The target was an FHA domain-containing protein from an Armatimonadota bacterium, possibly just one domain of it: MRNDPSDPKRRQELEDTQLLRRALSGEAARQTQAQWATQCTVEVYDVEGNLLEMRTVPAEGLTIGRAADRDLRLPDRTVSRQHARIERVDGRYYLDDTGSLNDTLIDGEPVRGRAQLYDGATLTVGLHQLRITVR

The starting binder was a nanobody: QVQLQESGGGLVQAGGSLRLSCAASGSLSSDSRMGWYRQAPGKLRELVAAITSSGSTNYADSVKGRFTISRDNAKNTVYLQMNSLKAEDTAVYYCNARQKVSDYMYLYWGQGTQVTVSS

Predicted complex (target, then binder):
Amino acid sequence: MRNDPSDPKRRQELEDTQLLRRALSGEAARQTQAQWATQCTVEVYDVEGNLLEMRTVPAEGLTIGRAADRDLRLPDRTVSRQHARIERVDGRYYLDDTGSLNDTLIDGEPVRGRAQLYDGATLTVGLHQLRITVR
Amino acid sequence: QVQLQESGGGLVQAGGSLRLSCAASGSLSSDSRMGWYRQAPGKLRELVAAITSSGSTNYADSVKGRFTISRDNAKNTVYLQMNSLKAEDTAVYYCNARQKVSDYMYLYWGQGTQVTVSS
């Protein structure tokens, strides 16, 4: 009767199962923490899909917009002067829409508040597309 | 505030045709531009075709001769006639409009309509 609950070996197997369940219940938090990034690169594409430039997000972050004082300047009128910002916080990279007229999208979805960037995400800023690589 | 609604997507066999429509809920200016973009999973959204209110058109090279964009300014509606469809035309198709209002260039997107071309 190996499945008998009173069997000492079966009891050990049940206890091992419960310990595994507790370990797995914390996995979502560890998965988030285990995605520590040391680099974020941005490939900038125009409306026709041509690669315009590639940038590495510096430690102080990367401002994005049409204005000349932006770190990543996109001189297209569908881009707000101060459109968005990428910043690194606690080993993760985030996108923040800083009041854009036409929104900032991550894979087609408008950013609400500050959103964590992931490897392979595509940002839409006006008619530009920004391909994100997070390492 | 302009809202765009696409229709006409669906499943079609290679070599077939579909006609997409996109109606704008608000007025667009005389210098507005409407068009269609498409996006397959994992790929960049790409321009398919665009048309100005005066009727000037622009097409992606991959669709020239097969797709035709047209516009009914009175209905604020743009159409995309897609003929000789190929498997690589499979994507979500998004209606797009842009217009200048005062010093601002407003950009509008529809929700998208799926086009699937089976071989």

The site combined a patch of target loops with a neighbouring strand surface. The nanobody's CDR3 loop lay across the target's Arg77, Thr78, Leu101, Asn102, Gly126 and Leu127, while its framework met the target's Tyr45, Val47, Gln129 and Arg131. Residues are numbered sequentially along each chain, without an antibody numbering scheme.

All structures and changes in binding described here were computed, not measured. Each round made one substitution in the template, meaning the best design up to that point.

## Round 1: M105Y

Carrying M105Y, the nanobody was predicted to bind far more weakly than the starting template. Its Met105, in CDR3, had rested against the target's Arg77 and Thr78, with a backbone hydrogen bond to Asn102. The tyrosine variant could not be placed reliably on the target, so there were no new contacts to explain the loss. Met105 stayed.

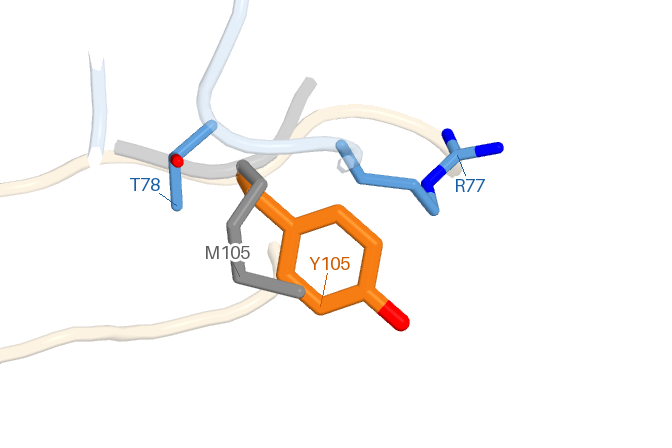
M105Y laid onto the template's pose near target Arg77 and Thr78, with the old side chain gray, the new one orange and target residues blue. Each close-up shows one of several predicted models, with close polar atoms joined by dashes; the text counts only contacts that most of the models share.

## Round 2: Y106R

With Y106R, predicted affinity improved greatly. The nanobody's Tyr106 had simply leaned on the target's Leu101. Arginine kept that contact and added a hydrogen bond to the Leu101 backbone, plausibly because its long side chain offers both a nonpolar stem and a tip rich in hydrogen-bond donors. Farther away, framework Leu47 gained a bond between its backbone and that of the target's Val47, so the benefit may not have been purely local. This variant became the template.

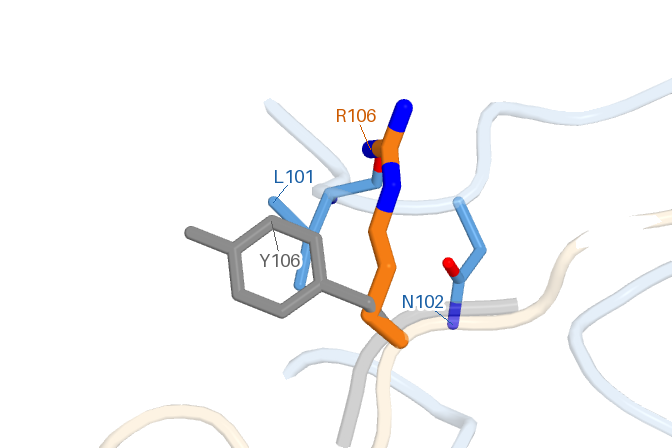
Y106R beside target Leu101 and Asn102.

## Round 3: D103Y

D103Y sharply weakened modelled affinity. In the template, the backbone of CDR3 residue Asp103 hydrogen-bonded to the target's Arg77, and the variant had no dependable bound structure. Tyrosine could in principle make the same backbone bond, which suggested that the trouble lay in the side chain: a small acid had given way to a large neutral ring in an arginine-rich region. Asp103 was retained.

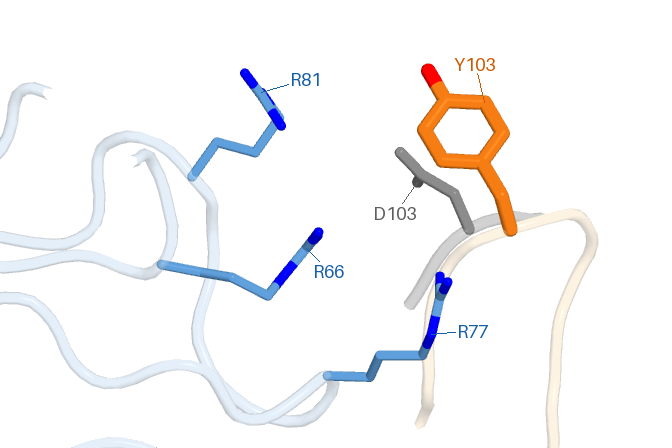
D103Y laid onto the template's pose, with target Arg66, Arg77 and Arg81.

## Round 4: M105Y

Made this time alongside Arg106, M105Y gave a predicted stronger binder than the template. Like the methionine, Tyr105 lay against the target's Arg77 and Thr78 and used its backbone to hydrogen-bond with Arg77 and Asn102. Elsewhere, the nanobody's Arg98 lost touch with the target's Leu127, and Arg106 lost its bond to the Leu101 backbone.

These contacts did not explain the gain, although an aromatic ring can be a good partner for arginine. The contrast with round 1 showed that a substitution's predicted effect could depend on the residue next door. Tyr105 joined Arg106 in the template.

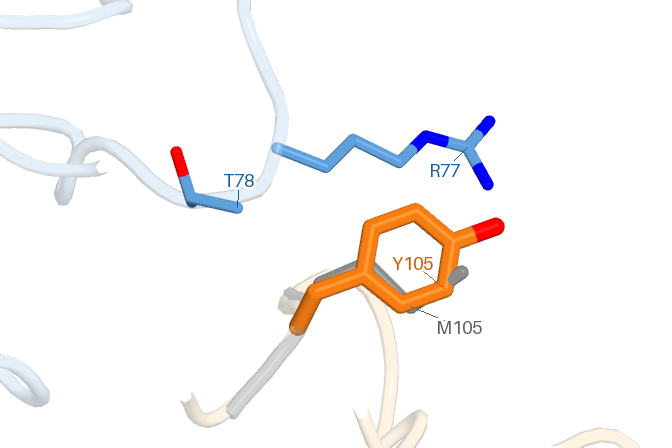
M105Y against target Arg77 and Thr78.

## Round 5: D103G

Computed affinity fell steeply with D103G. In the updated template, the nanobody's Asp103 formed salt bridges with the target's Arg66 and Arg81, whereas the glycine variant's position was uncertain. Glycine removes the charge without adding bulk, so this result and round 3 together pointed to the acidic group as important. Extra loop flexibility may also have contributed. The substitution was dropped.

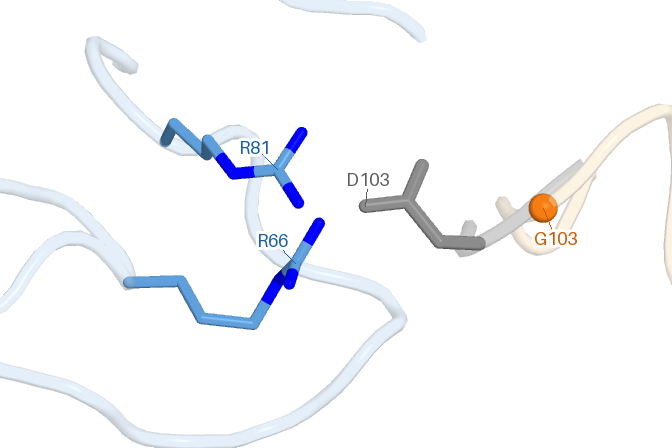
D103G laid onto the template's pose, facing target Arg66 and Arg81.

## Round 6: Y104F

Y104F greatly reduced predicted affinity. The nanobody's Tyr104 had sat against the target's Ser80 and Leu101, but with phenylalanine no trustworthy complex emerged. Only a hydroxyl group had been removed, and it had made no identified hydrogen bond, so the contacts left the size of the loss unexplained. One possibility was that this partly polar spot disfavored a wholly nonpolar side chain. The template kept Tyr104.

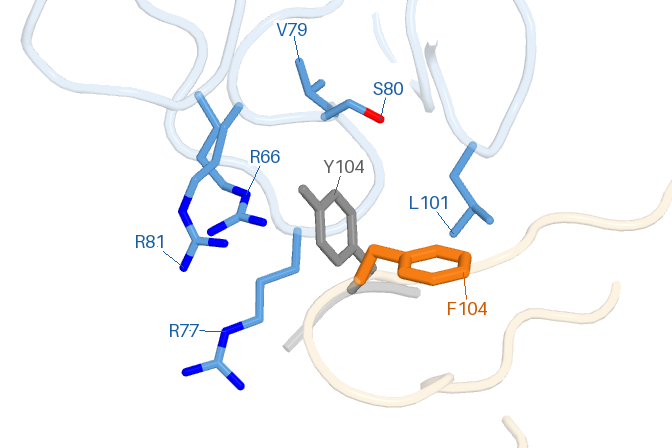
Y104F laid onto the template's pose, among target residues including Ser80 and Leu101.

## Round 7: D103Y

Carrying D103Y, now in the presence of Tyr105, the nanobody was again expected to bind much more weakly than the template. Tyrosine could not supply Asp103's salt bridges to the target's Arg66 and Arg81, and the variant's placement was unreliable. Unlike M105Y, this substitution fared the same way in both backgrounds, supporting a need for negative charge here. It was discarded.

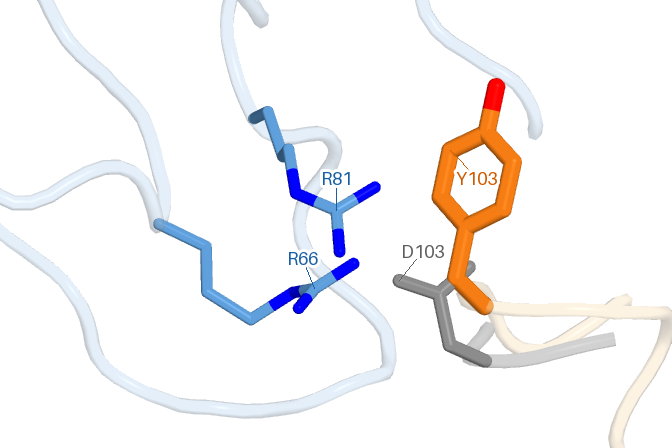
D103Y laid onto the template's pose beside target Arg66 and Arg81.

## Round 8: L107Y

With L107Y, modelled affinity worsened markedly. Leu107 of CDR3 had nestled among the target's Thr78, Asn102, Gly126 and Leu127 while its backbone hydrogen-bonded to Asn102. The tyrosine variant yielded no credible bound arrangement. With neighbours on several sides, the position may have lacked room for a long, rigid ring. Leu107 remained.

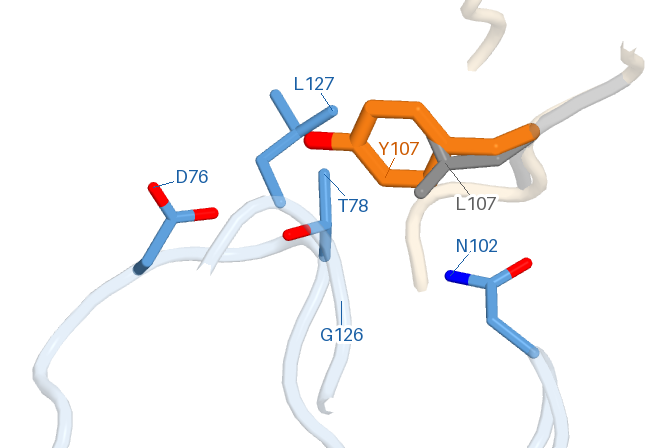
L107Y laid onto the template's pose, near target Thr78, Asn102, Gly126 and Leu127.

## Round 9: L107Q

L107Q lowered predicted affinity by a wide margin. Gln107 kept the backbone bond to the target's Asn102 and added a hydrogen bond to the Gly126 backbone, but it lost leucine's close fit, and the nanobody shifted. Its Arg106 gained bonds to the target's Asn102 and the Leu101 backbone. Meanwhile, framework Tyr37 left the target's Leu127, and framework Leu47 lost both its contact and its backbone bond with the target's Val47.

The extra hydrogen bonds apparently could not repay the lost nonpolar contacts and displaced framework. The template was unchanged.

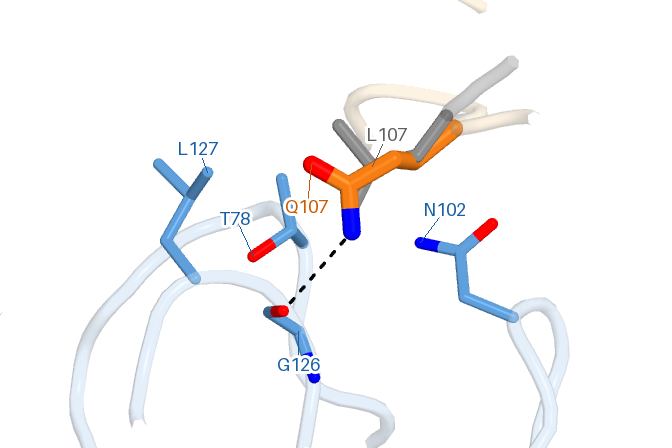
L107Q among target Thr78, Asn102, Gly126 and Leu127.

## Round 10: L107F

The L107F variant was predicted to be a far weaker binder than the template. Phenylalanine preserved the hydrophobic character of Leu107, yet no reliable structure showed it taking over the hollow around the target's Thr78 and Leu127. Since rings with and without a hydroxyl had both fared poorly, size or shape seemed to matter as well as polarity. Leucine was kept.

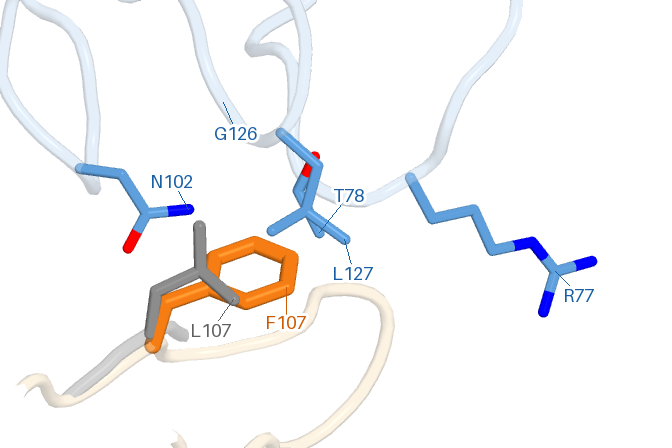
L107F laid onto the template's pose, with target Thr78, Asn102, Gly126 and Leu127.

## Round 11: Y104W

Computed affinity dropped heavily with Y104W. Tryptophan touched the same target residues as tyrosine, Ser80 and Leu101, but the framework suffered. Tyr37 lost the target's Leu127, and Leu47 lost its contact and backbone bond with the target's Val47. The larger ring may have been accommodated at the expense of this distant part of the interface. It was not carried forward.

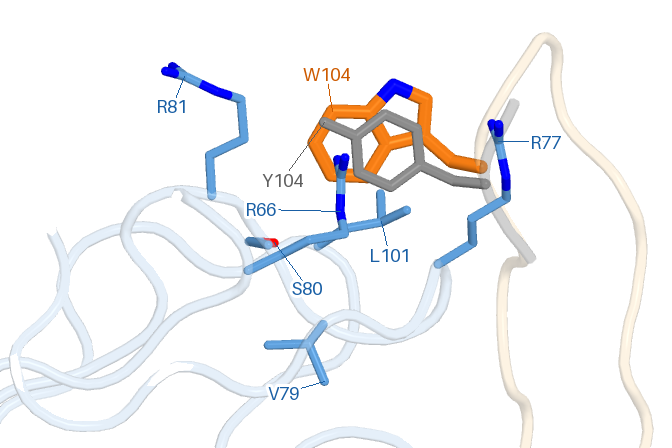
Y104W near target Ser80 and Leu101, with the old binder laid onto the new pose.

## Round 12: L107A

L107A severely weakened predicted binding. The variant could not be positioned with any certainty, and alanine's single methyl group was unlikely to reproduce leucine's contacts with the target's Thr78, Asn102, Gly126 and Leu127. Shrinking the side chain had served no better than enlarging it, suggesting that this space needed to be filled closely. The template stood.

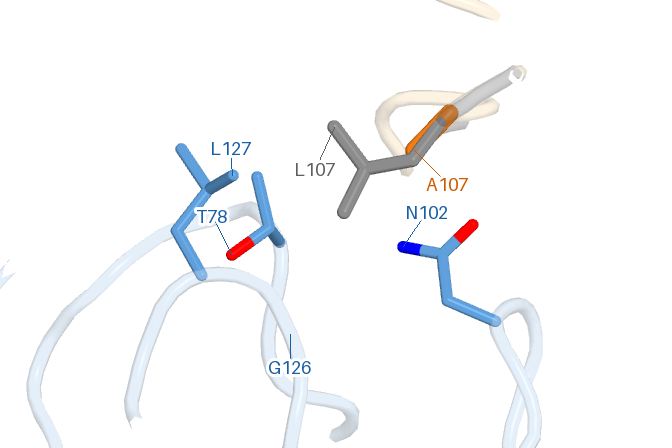
L107A laid onto the template's pose, surrounded by target Thr78, Asn102, Gly126 and Leu127.

## Round 13: L107I

Carrying L107I, the nanobody was modelled as a weaker binder than the template, though the loss was smaller than for the earlier replacements of Leu107. Isoleucine reached the same four target residues and kept the backbone bond to Asn102. However, the nanobody's Tyr37 and Tyr105 lost contact with the target's Leu127 and Thr78, respectively. Isoleucine matches leucine in size but branches closer to the backbone, which may have nudged the surrounding interface. Leu107 stayed.

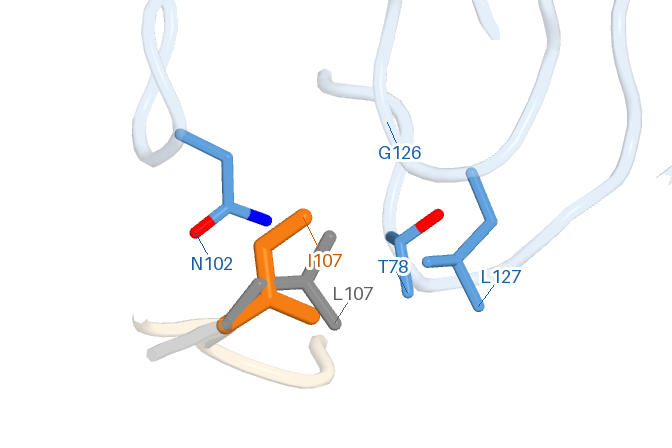
L107I among target Thr78, Asn102, Gly126 and Leu127.

## Round 14: Y104Q

With Y104Q, predicted affinity improved. Glutamine preserved tyrosine's contacts with the target's Ser80 and Leu101 and added a hydrogen bond to Ser80. This suggested a reading of the whole series at nanobody position 104: nonpolar phenylalanine and bulky tryptophan fitted poorly, tyrosine was tolerated, and a slim, flexible amide could reach a polar partner. Gln104 entered the template, joining Tyr105 and Arg106.

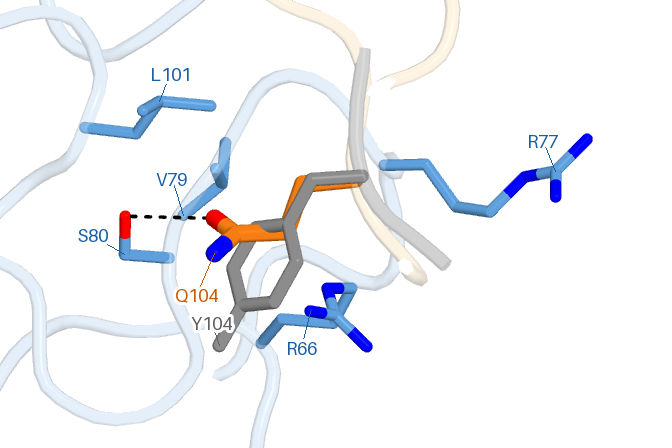
Y104Q beside target Ser80 and Leu101, with the old binder laid onto the new pose.

## Round 15: L107Y

L107Y, made now alongside Gln104, again cut modelled affinity sharply. The template's Leu107 still sat among the target's Thr78, Asn102, Gly126 and Leu127, and the tyrosine variant again lacked a dependable placement. A smaller residue three positions away had apparently done nothing to make the ring acceptable. The substitution was set aside.

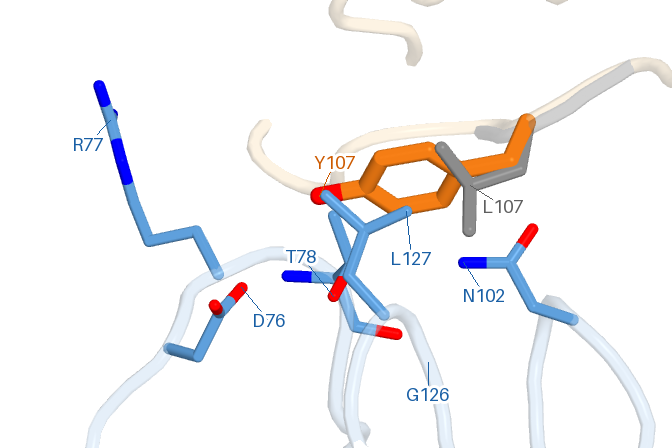
L107Y laid onto the template's pose, with target Thr78, Asn102, Gly126 and Leu127 nearby.

## Round 16: V101F

The V101F variant was predicted to bind about as well as the template. The nanobody's Val101, in CDR3, had only grazed the target's Leu101, and phenylalanine made fuller contact with it. That contact brought no clear benefit, perhaps because it lay at the edge of the interface. The template kept valine.

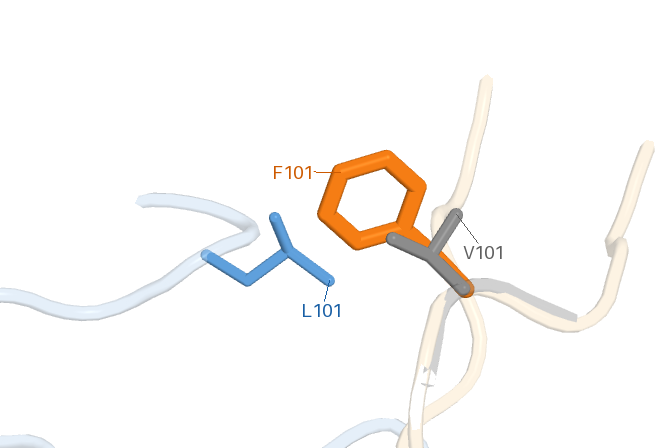
V101F next to target Leu101.

## The resulting design

The best design carried Y104Q, M105Y and Y106R, and was predicted to bind far better than the starting nanobody, with a confidently modelled interface: QVQLQESGGGLVQAGGSLRLSCAASGSLSSDSRMGWYRQAPGKLRELVAAITSSGSTNYADSVKGRFTISRDNAKNTVYLQMNSLKAEDTAVYYCNARQKVSDQYRLYWGQGTQVTVSS

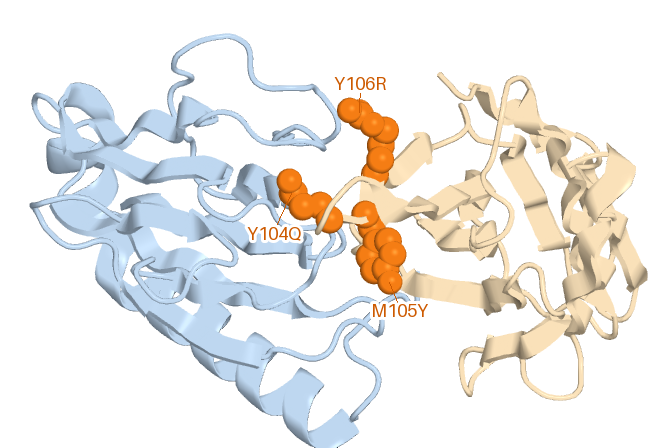
The whole final complex, with the target pale blue, the binder pale orange and the side chains that differ from the start shown as orange spheres.

## What the target wanted

The predictions favored a closely fitted CDR3 at nanobody positions 103 to 107. At 103 they favored an acid, with aspartate forming a salt bridge to the target's Arg66 in the final model. At 104 they favored a slim polar side chain able to hydrogen-bond to the target's Ser80. Tyrosine at 105 lay along the target's Arg77 and ultimately hydrogen-bonded to it, but it helped only once Arg106 was present. Arginine at 106 rested against the target's Leu101, although its initial hydrogen bond did not persist. At 107, leucine suited the hollow formed by the target's Thr78, Asn102, Gly126 and Leu127 better than any alternative tried.

The favored models also kept the framework seated, with Tyr37 and Leu47 at the target's Val47, Tyr37 and Trp109 at Leu127, and Leu44 and Arg45 at Gln129. These residues were never varied, and neither was the nanobody's Lys100, which remained close to the like-charged target Arg77.

The predictions argued against removing the charge at 103, placing phenylalanine or tryptophan at 104, or changing the size, branching or polarity of Leu107. They also cautioned against valuing a new local contact without checking that the rest of the interface had held.